# Substitutions in a minibinder against the flagellar chaperone FlgN

The target was FlgN from a Calditrichota bacterium, a chaperone involved in exporting flagellar proteins. Its site was a long, mostly helical surface where nonpolar side chains lay among polar and charged ones. The binder was an 88-residue miniprotein. All structures and effects on binding described here were computed, not measured.

Target sequence: MPQPHGLLHLLEQRVQLQEDLKSSLSKQQSLLVNNQMTEINEVVGEQLAILETIQEYENAWQQLLLSKFSPEELAMRPLPVTERFSLSETESMQAKRLQDQLKTILKVVAELRETNQLLMNRSLSFIRGLFRSIVDTADSGAVYRKDQKSKAANVLIDRTL

Starting binder: NIRLFSGLSLDEIEELLKKADKKAKKRFDSPLDALKESGGEEEVVEFAMRQARKTRRKLKRLKKVDKRNAKKLNPIYNEVFGKPPVSS

Computed backbone of the complex, before any changes:
Amino acid sequence: MPQPHGLLHLLEQRVQLQEDLKSSLSKQQSLLVNNQMTEINEVVGEQLAILETIQEYENAWQQLLLSKFSPEELAMRPLPVTERFSLSETESMQAKRLQDQLKTILKVVAELRETNQLLMNRSLSFIRGLFRSIVDTADSGAVYRKDQKSKAANVLIDRTL
Amino acid sequence: NIRLFSGLSLDEIEELLKKADKKAKKRFDSPLDALKESGGEEEVVEFAMRQARKTRRKLKRLKKVDKRNAKKLNPIYNEVFGKPPVSS
Repeated sequence: MPQPHGLLHLLEQRVQLQEDLKSSLSKQQSLLVNNQMTEINEVVGEQLAILETIQEYENAWQQLLLSKFSPEELAMRPLPVTERFSLSETESMQAKRLQDQLKTILKVVAELRETNQLLMNRSLSFIRGLFRSIVDTADSGAVYRKDQKSKAANVLIDRTL
Repeated sequence: NIRLFSGLSLDEIEELLKKADKKAKKRFDSPLDALKESGGEEEVVEFAMRQARKTRRKLKRLKKVDKRNAKKLNPIYNEVFGKPPVSS
């Protein structure tokens, strides 16, 4: 379990981890757009590692919130996080900046995920259509066939769909 | 590298499969048998099928990771904005 951290440190880490995730999602989008499938495994591993680190810092974040808010206050959404800390003017400005950055980066990450979902679904639909076209051709050819050589191949193709 | 073995993209593979389909309907009982008996086009189709299956598996892995993204990010989004993101 990580040590308790101050508000500004955790806000900085929350922003940085979202920036790391944004970077990885942007790489994923580029790979999908450019049909560069050889690098997909690297992106998968990269994002899994980032998500694991996000979980660790979110646990620390929840510990900080529990130290400052009652259960009733924790039900508020959005949470007025910075208002609960005795911050200097400089610290307050920095916390507001980091919170604004977090809001911005979360929206960008959500948009990238949405776009990547559409690209992945389009690519999967293309592949499914490709397999179906091969199967449909084999079935149409089955009307003309005298032997059964293609039945095993058609079963394999159909099962990969 | 993505244009391995035959140098074909997914779009080019689709066109090649369409050509193979037309040839099969003209000369042979089965498109796969026709391609196998011709030799060269069967190898391209088989390569394309292997690459398509590999791509499908990788895309499914990406979708699994995206679901994990949603699980970790939705609570953060709800904390910050008071509602989850529009998309998962």

The binder initially met FlgN through its second helix, which stretched from target F131 and I134, past M120 and V44, to L106 and R14. Each step altered the current lead, the best design so far, and was compared with it. Substitutions always refer to the binder.

## Step 1: A52M/L62Q/K63S/R68F

Predicted binding was reduced by these helix 2 substitutions. Binder M52 reached target L130, and F68 kept the contact with target L48. However, Q62 lost target Q28, S63 lacked the lysine's hydrogen bond to target N121, and the pose shifted. No single substitution could be blamed.

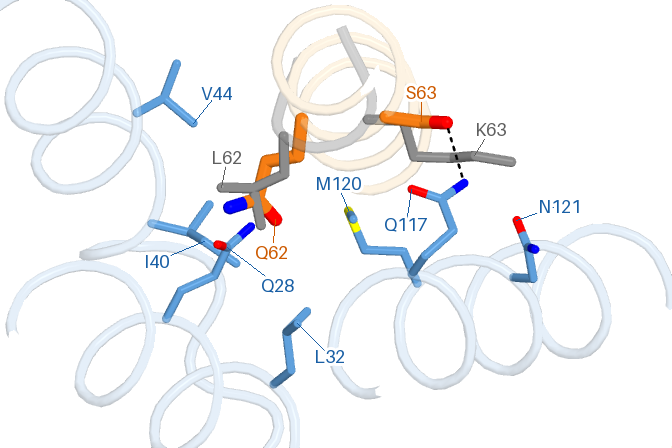
L62Q and K63S near target V44, M120 and N121, with old side chains gray, new ones orange and target residues blue. Throughout, dashed lines are the polar contacts of just the one model drawn; some don't hold up in repeat predictions, and the text doesn't count them.

## Step 2: I13A/A52F

This pair left predicted binding unchanged. Position 13, in helix 1, had no stable target contact. Binder F52 added target L130 to its contact with F131, but in the shifted pose binder R68 left target L48, perhaps offsetting the gain.

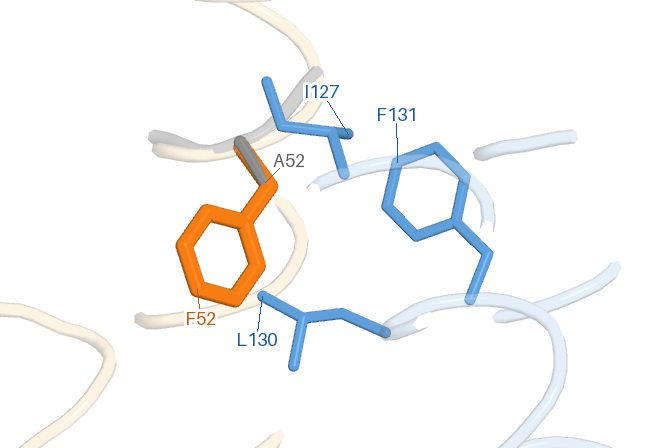
A52F with target I127, L130 and F131.

## Step 3: E14D/R53K/A70E/S87D

Predicted binding was again unchanged. Binder K53 only grazed target F131, against which the arginine had rested, and D87, in a loop, lost target E114. Positions 14 and 70 had little or no contact. The lost interactions appeared dispensable.

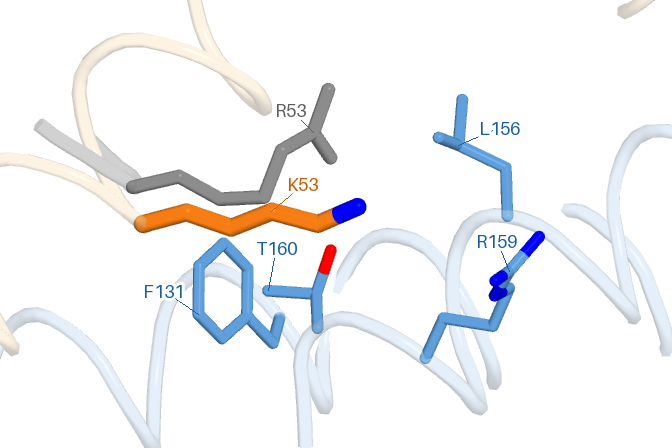
R53K with target F131, L156, R159 and T160.

## Step 4: L32A/L62W

These substitutions reduced predicted binding. Binder A32 formed a backbone hydrogen bond with target S133, and W62 extended to target L31 and L32. Yet nearby binder K63, V65 and R68 lost contacts, suggesting that the bulky indole displaced the helix.

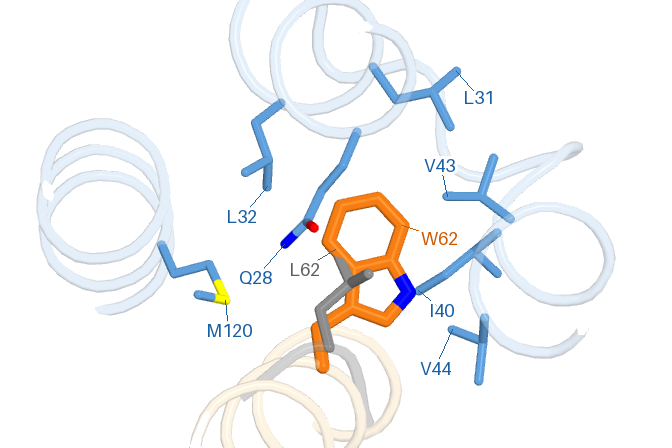
L62W among target Q28, L31, L32, I40, V44 and M120.

## Step 5: I2K/D21E

Predicted binding was unchanged. The pose moved, but neither loop position 2 nor helix 1 position 21 held a stable target contact before or after.

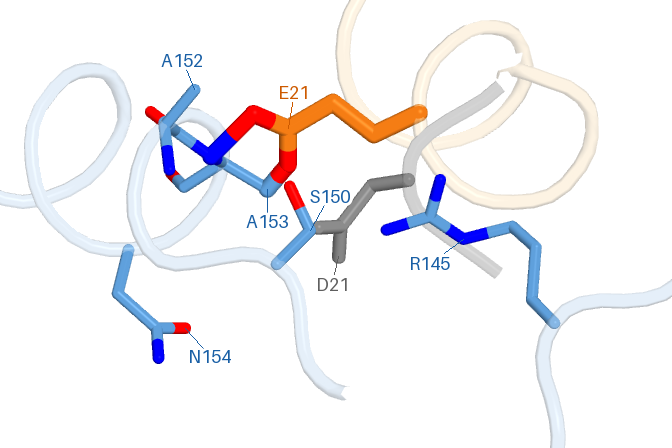
D21E near target R145, S150 and N154, with the old binder superposed on the new pose.

## Step 6: I2K/T55N

This combination also left predicted binding unchanged. Binder T55 had touched target M37 and I127, whereas the more polar asparagine kept only M37. A new contact between binder R56 and target F131 may have compensated.

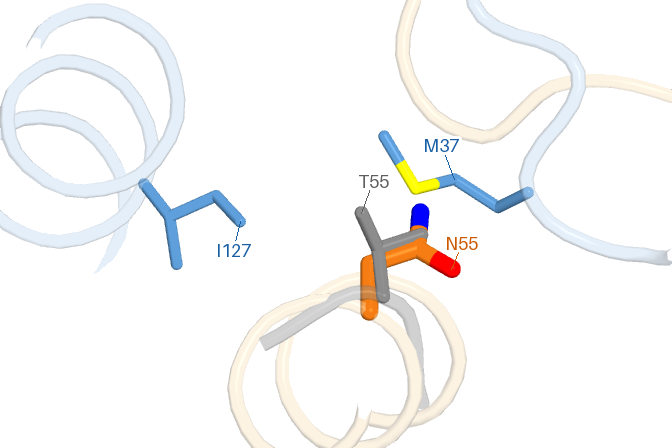
T55N with target M37 and I127.

## Step 7: R56N/R61S/I76Y/E79G

Predicted binding was greatly reduced, and the binder could not be placed reliably. In the lead, binder R56 and R61 had hydrogen-bonded to target T160 and N41, I76 had lain against target L106, and E79 had formed a salt bridge with target R14. Disturbing anchors all along helix 2, while adding a helix-weakening glycine, probably cost too much.

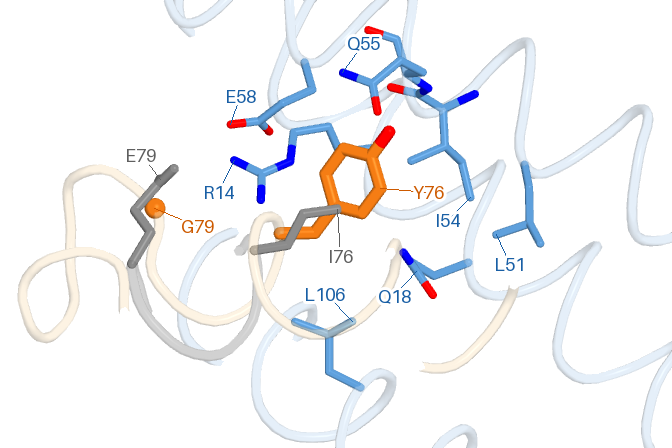
I76Y and E79G with target R14, E58 and L106.

## Step 8: K23N/R56F/L59V/K63L

Predicted binding was improved, and this design became the current lead. Binder F56 lost the arginine's hydrogen bond but spread across target L124, I127, R128 and F131. V59 added target M37, and L63 exchanged a hydrogen bond to target N121 for contact with L124. These nonpolar side chains plausibly suited the largely hydrophobic patch.

Helix 1 also engaged as the pose shifted. Binder N23 hydrogen-bonded to the backbone of target V33, while L17 and D21 met target L119 and R122, respectively. The credit belonged to the four substitutions together.

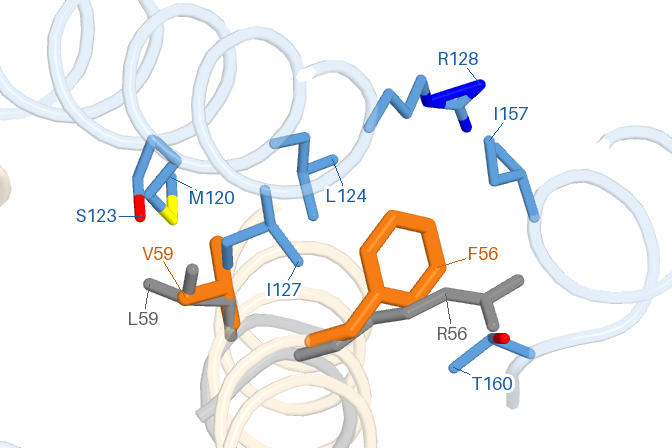
R56F and L59V with target M120, S123, L124, I127 and R128.

## Step 9: A52F/K60V

This pair reduced predicted binding. Binder F52 touched target L130, F131 and I134, but its neighbor R53 lost F131, and V60 scarcely reached target L124. A52F had been tolerated in step 2, so the ring may have fitted the new lead less well, or valine may have weakened the helix.

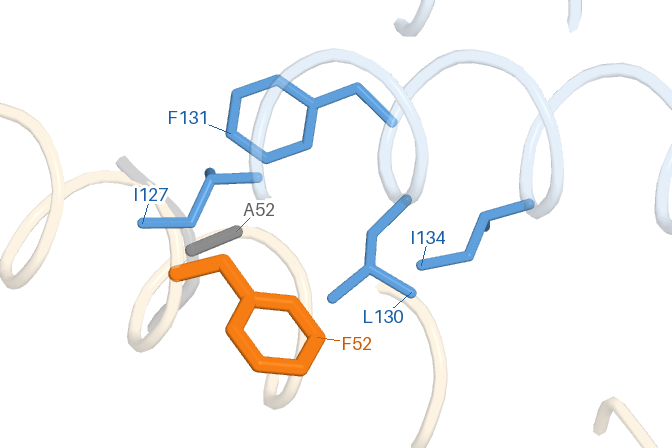
A52F with target I127, L130, F131 and I134.

## Step 10: F56S/R57N/L62Q/L63F

Predicted binding was unchanged. Binder S56 retained only target I127, and position 57 remained out of contact. Meanwhile, Q62 hydrogen-bonded to target Q28 and F63 added target N121, possibly balancing the loss. Neither F56 nor L62 was indispensable in this combination.

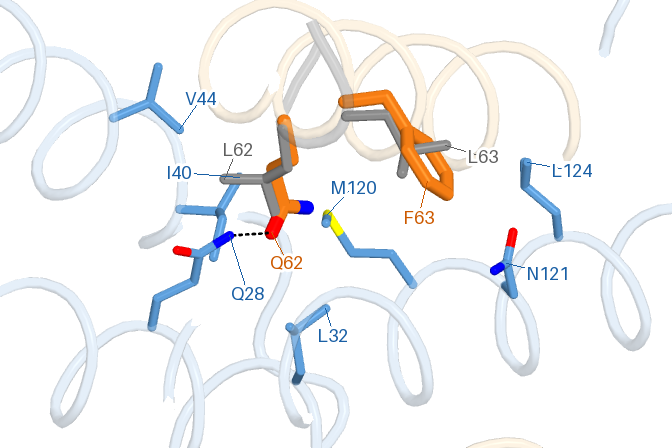
L62Q and L63F with target Q28, I40, M120, N121 and L124.

## Step 11: L17K/F56Y/L62V/E79Y

Here predicted binding was reduced. Binder K17 lost target L119 and put a positive charge beside target R122. Y56 hydrogen-bonded to target R128 but left F131, the shorter V62 lost target Q28 and L32, and Y79 gave up the salt bridge to target R14. Any of these could have contributed.

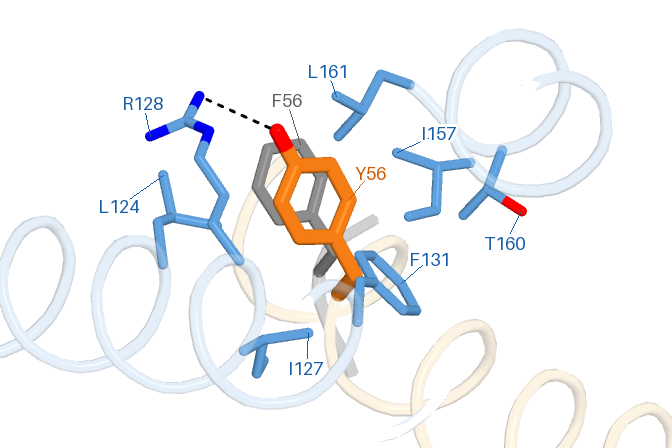
F56Y with target L124, I127, R128, F131 and L161.

## Step 12: F5A/K60E/N69V/F81Y

These substitutions left predicted binding unchanged. Binder F5 had made little contact, and E60 released target L124. V69 lost a hydrogen bond to target Q47 but kept L51, while Y81 traded contacts with target L106 and K107 for a hydrogen bond to the K103 backbone. These positions seemed adaptable.

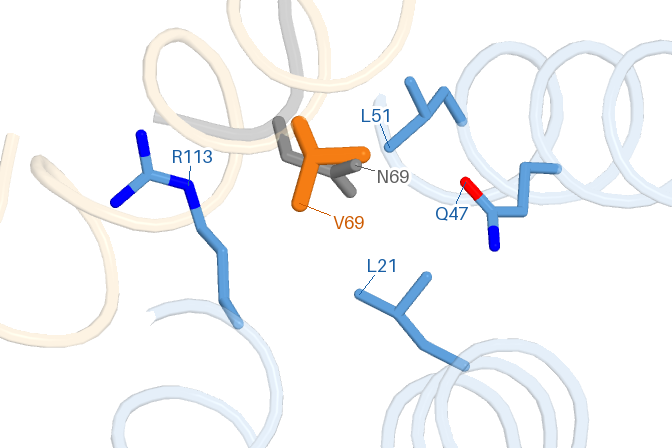
N69V with target L21, Q47, L51 and R113.

## Step 13: A48G/K58R/L62E/V80A

Predicted binding was reduced. Binder G48 and A80 were too small to maintain close contact with target I134 and L106, respectively, and R58 lost the hydrogen bond to the target M37 backbone. E62 placed a carboxylate against nonpolar target I40, V44 and M120, where shedding its water was probably costly.

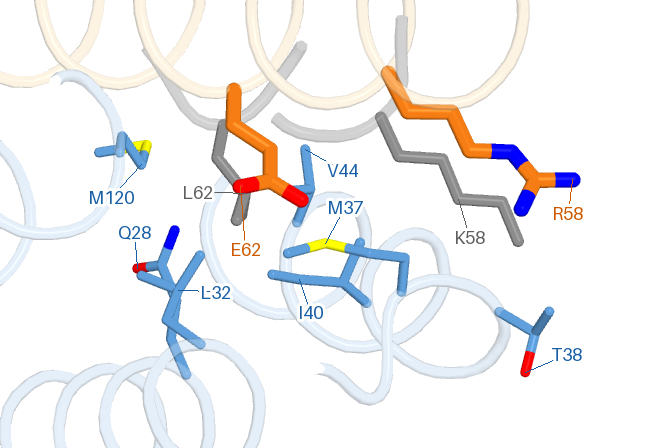
L62E and K58R with target M37, I40, V44 and M120.

## Step 14: F5A/L17K/M49F/T55N

This set reduced predicted binding. Although binder A5 gained contacts, F49 lost target I134 and N55 lost target I127. As in step 11, K17 left target L119 and approached R122, making charge repulsion a likely but unproven contributor.

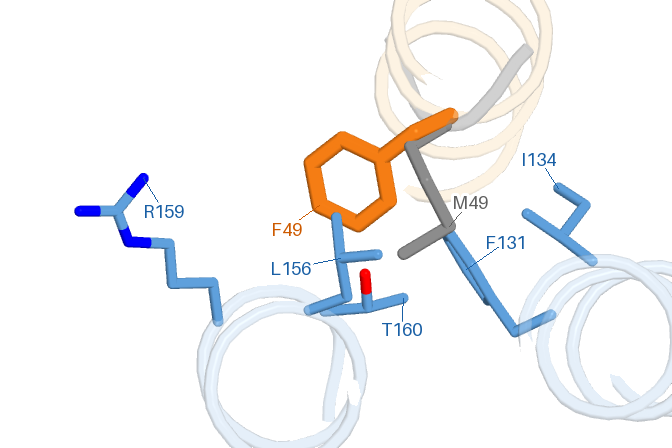
M49F with target F131, I134 and L156.

## Step 15: K25Y/F28Y

Predicted binding was reduced by these helix 1 substitutions. Binder K25 and F28 had rested against target F126, with F28 also reaching L130. Neither tyrosine held a stable contact, and binder L16 and L17 lost contacts too, suggesting that helix 1 had loosened from the target.

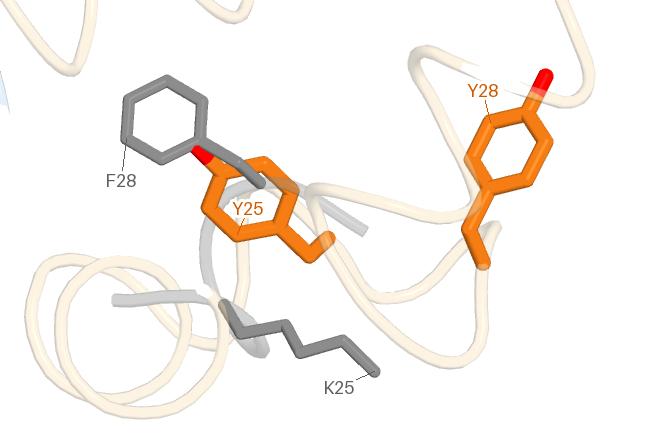
F28Y and K25Y, with the old binder superposed on the new pose and no target residue near enough to draw.

## Step 16: A20V/A24I

Predicted binding was improved, making this design the current lead. Binder A20 had touched target V33, whereas V20 met L119 and S123. Binder I24 kept target F126 and added N35 and S123. The larger aliphatic side chains probably filled space that the alanines had left beneath helix 1.

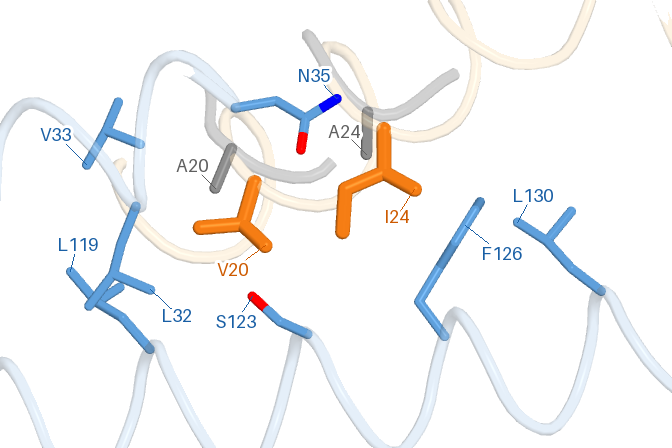
A20V and A24I with target V33, N35, L119, S123 and F126.

## Step 17: R61Q/V80Y

This pair left predicted binding unchanged. Binder Q61 kept target V44 but lost the hydrogen bond to N41. Y80 preserved the valine's contacts and hydrogen-bonded to target R14 and Q99, although binder F81 lost target L106. Gains and losses apparently balanced.

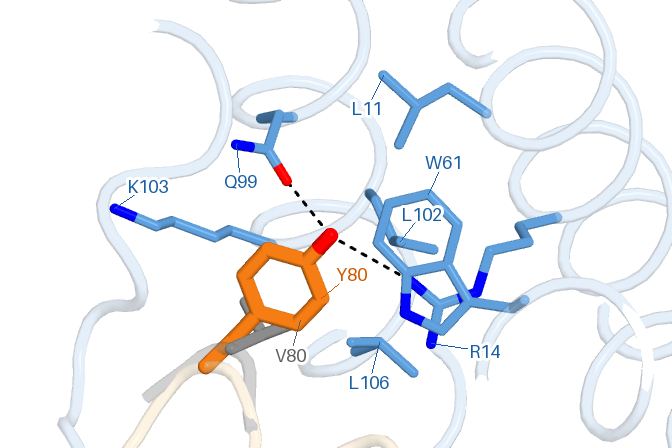
V80Y with target R14, Q99, L102, K103 and L106.

## Step 18: E41P/T55N

Predicted binding was reduced. Binder N55 kept target M37 and I127 and added a hydrogen bond to N35, while loop position 41 stayed out of contact. The contacts did not explain the outcome, though proline may have constrained the loop between the helices.

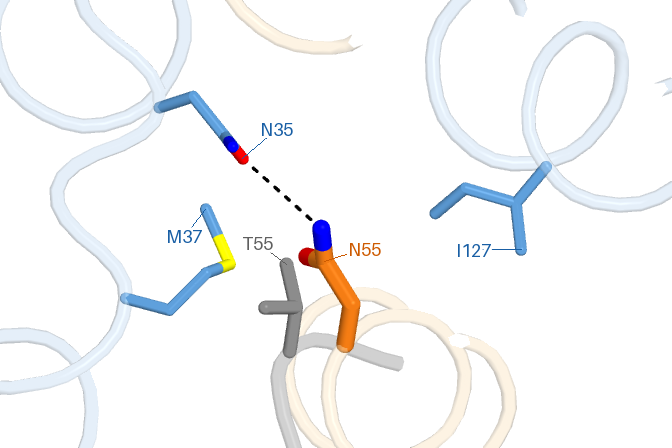
T55N with target N35, M37 and I127.

## What the predictions favor against FlgN

The best design came from step 16 and carried A20V/K23N/A24I/R56F/L59V/K63L. Its predicted binding was greatly improved over the start, with a confidently modelled interface.

Final binder: NIRLFSGLSLDEIEELLKKVDKNIKKRFDSPLDALKESGGEEEVVEFAMRQARKTFRKVKRLLKVDKRNAKKLNPIYNEVFGKPPVSS

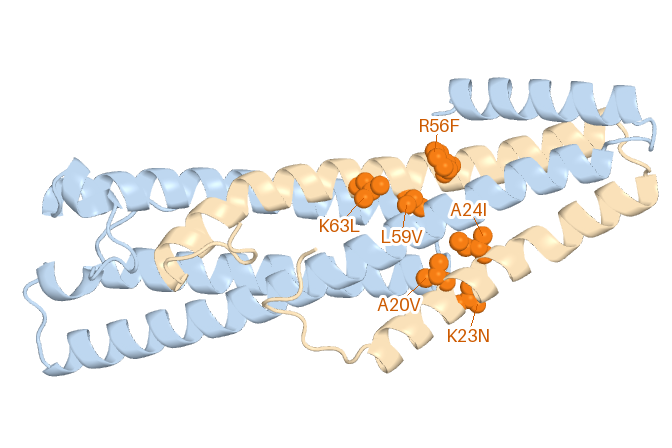
The final complex, with the target pale blue, the binder pale orange and substituted side chains as orange spheres.

The predictions favored a binder that engaged FlgN with both helices. In helix 1, aliphatic L17, V20 and I24 covered target L119, S123 and F126, flanked by binder N23 at the target V33 backbone and F28 at target L130. In helix 2, nonpolar F56, V59, L62 and L63 covered target M37, I40 and the stretch from M120 to F131, although some combined replacements were tolerated. Further along, binder I76, V80 and F81 surrounded target L106. Binder D21, D66 and E79 supplied acidic partners for target R122, R113 and R14, respectively.

Designs were predicted to bind less well with lysine at binder position 17, tyrosines at 25 and 28, tryptophan, valine or glutamate at 62, smaller residues at 48 and 80, or loss of E79. Enlarging A52 or introducing N55 never accompanied an improvement. Because all these substitutions came in groups, the broader pattern was the safer guide: fill nonpolar gaps with moderately sized side chains, preserve complementary charges, and avoid bulk that displaces either helix.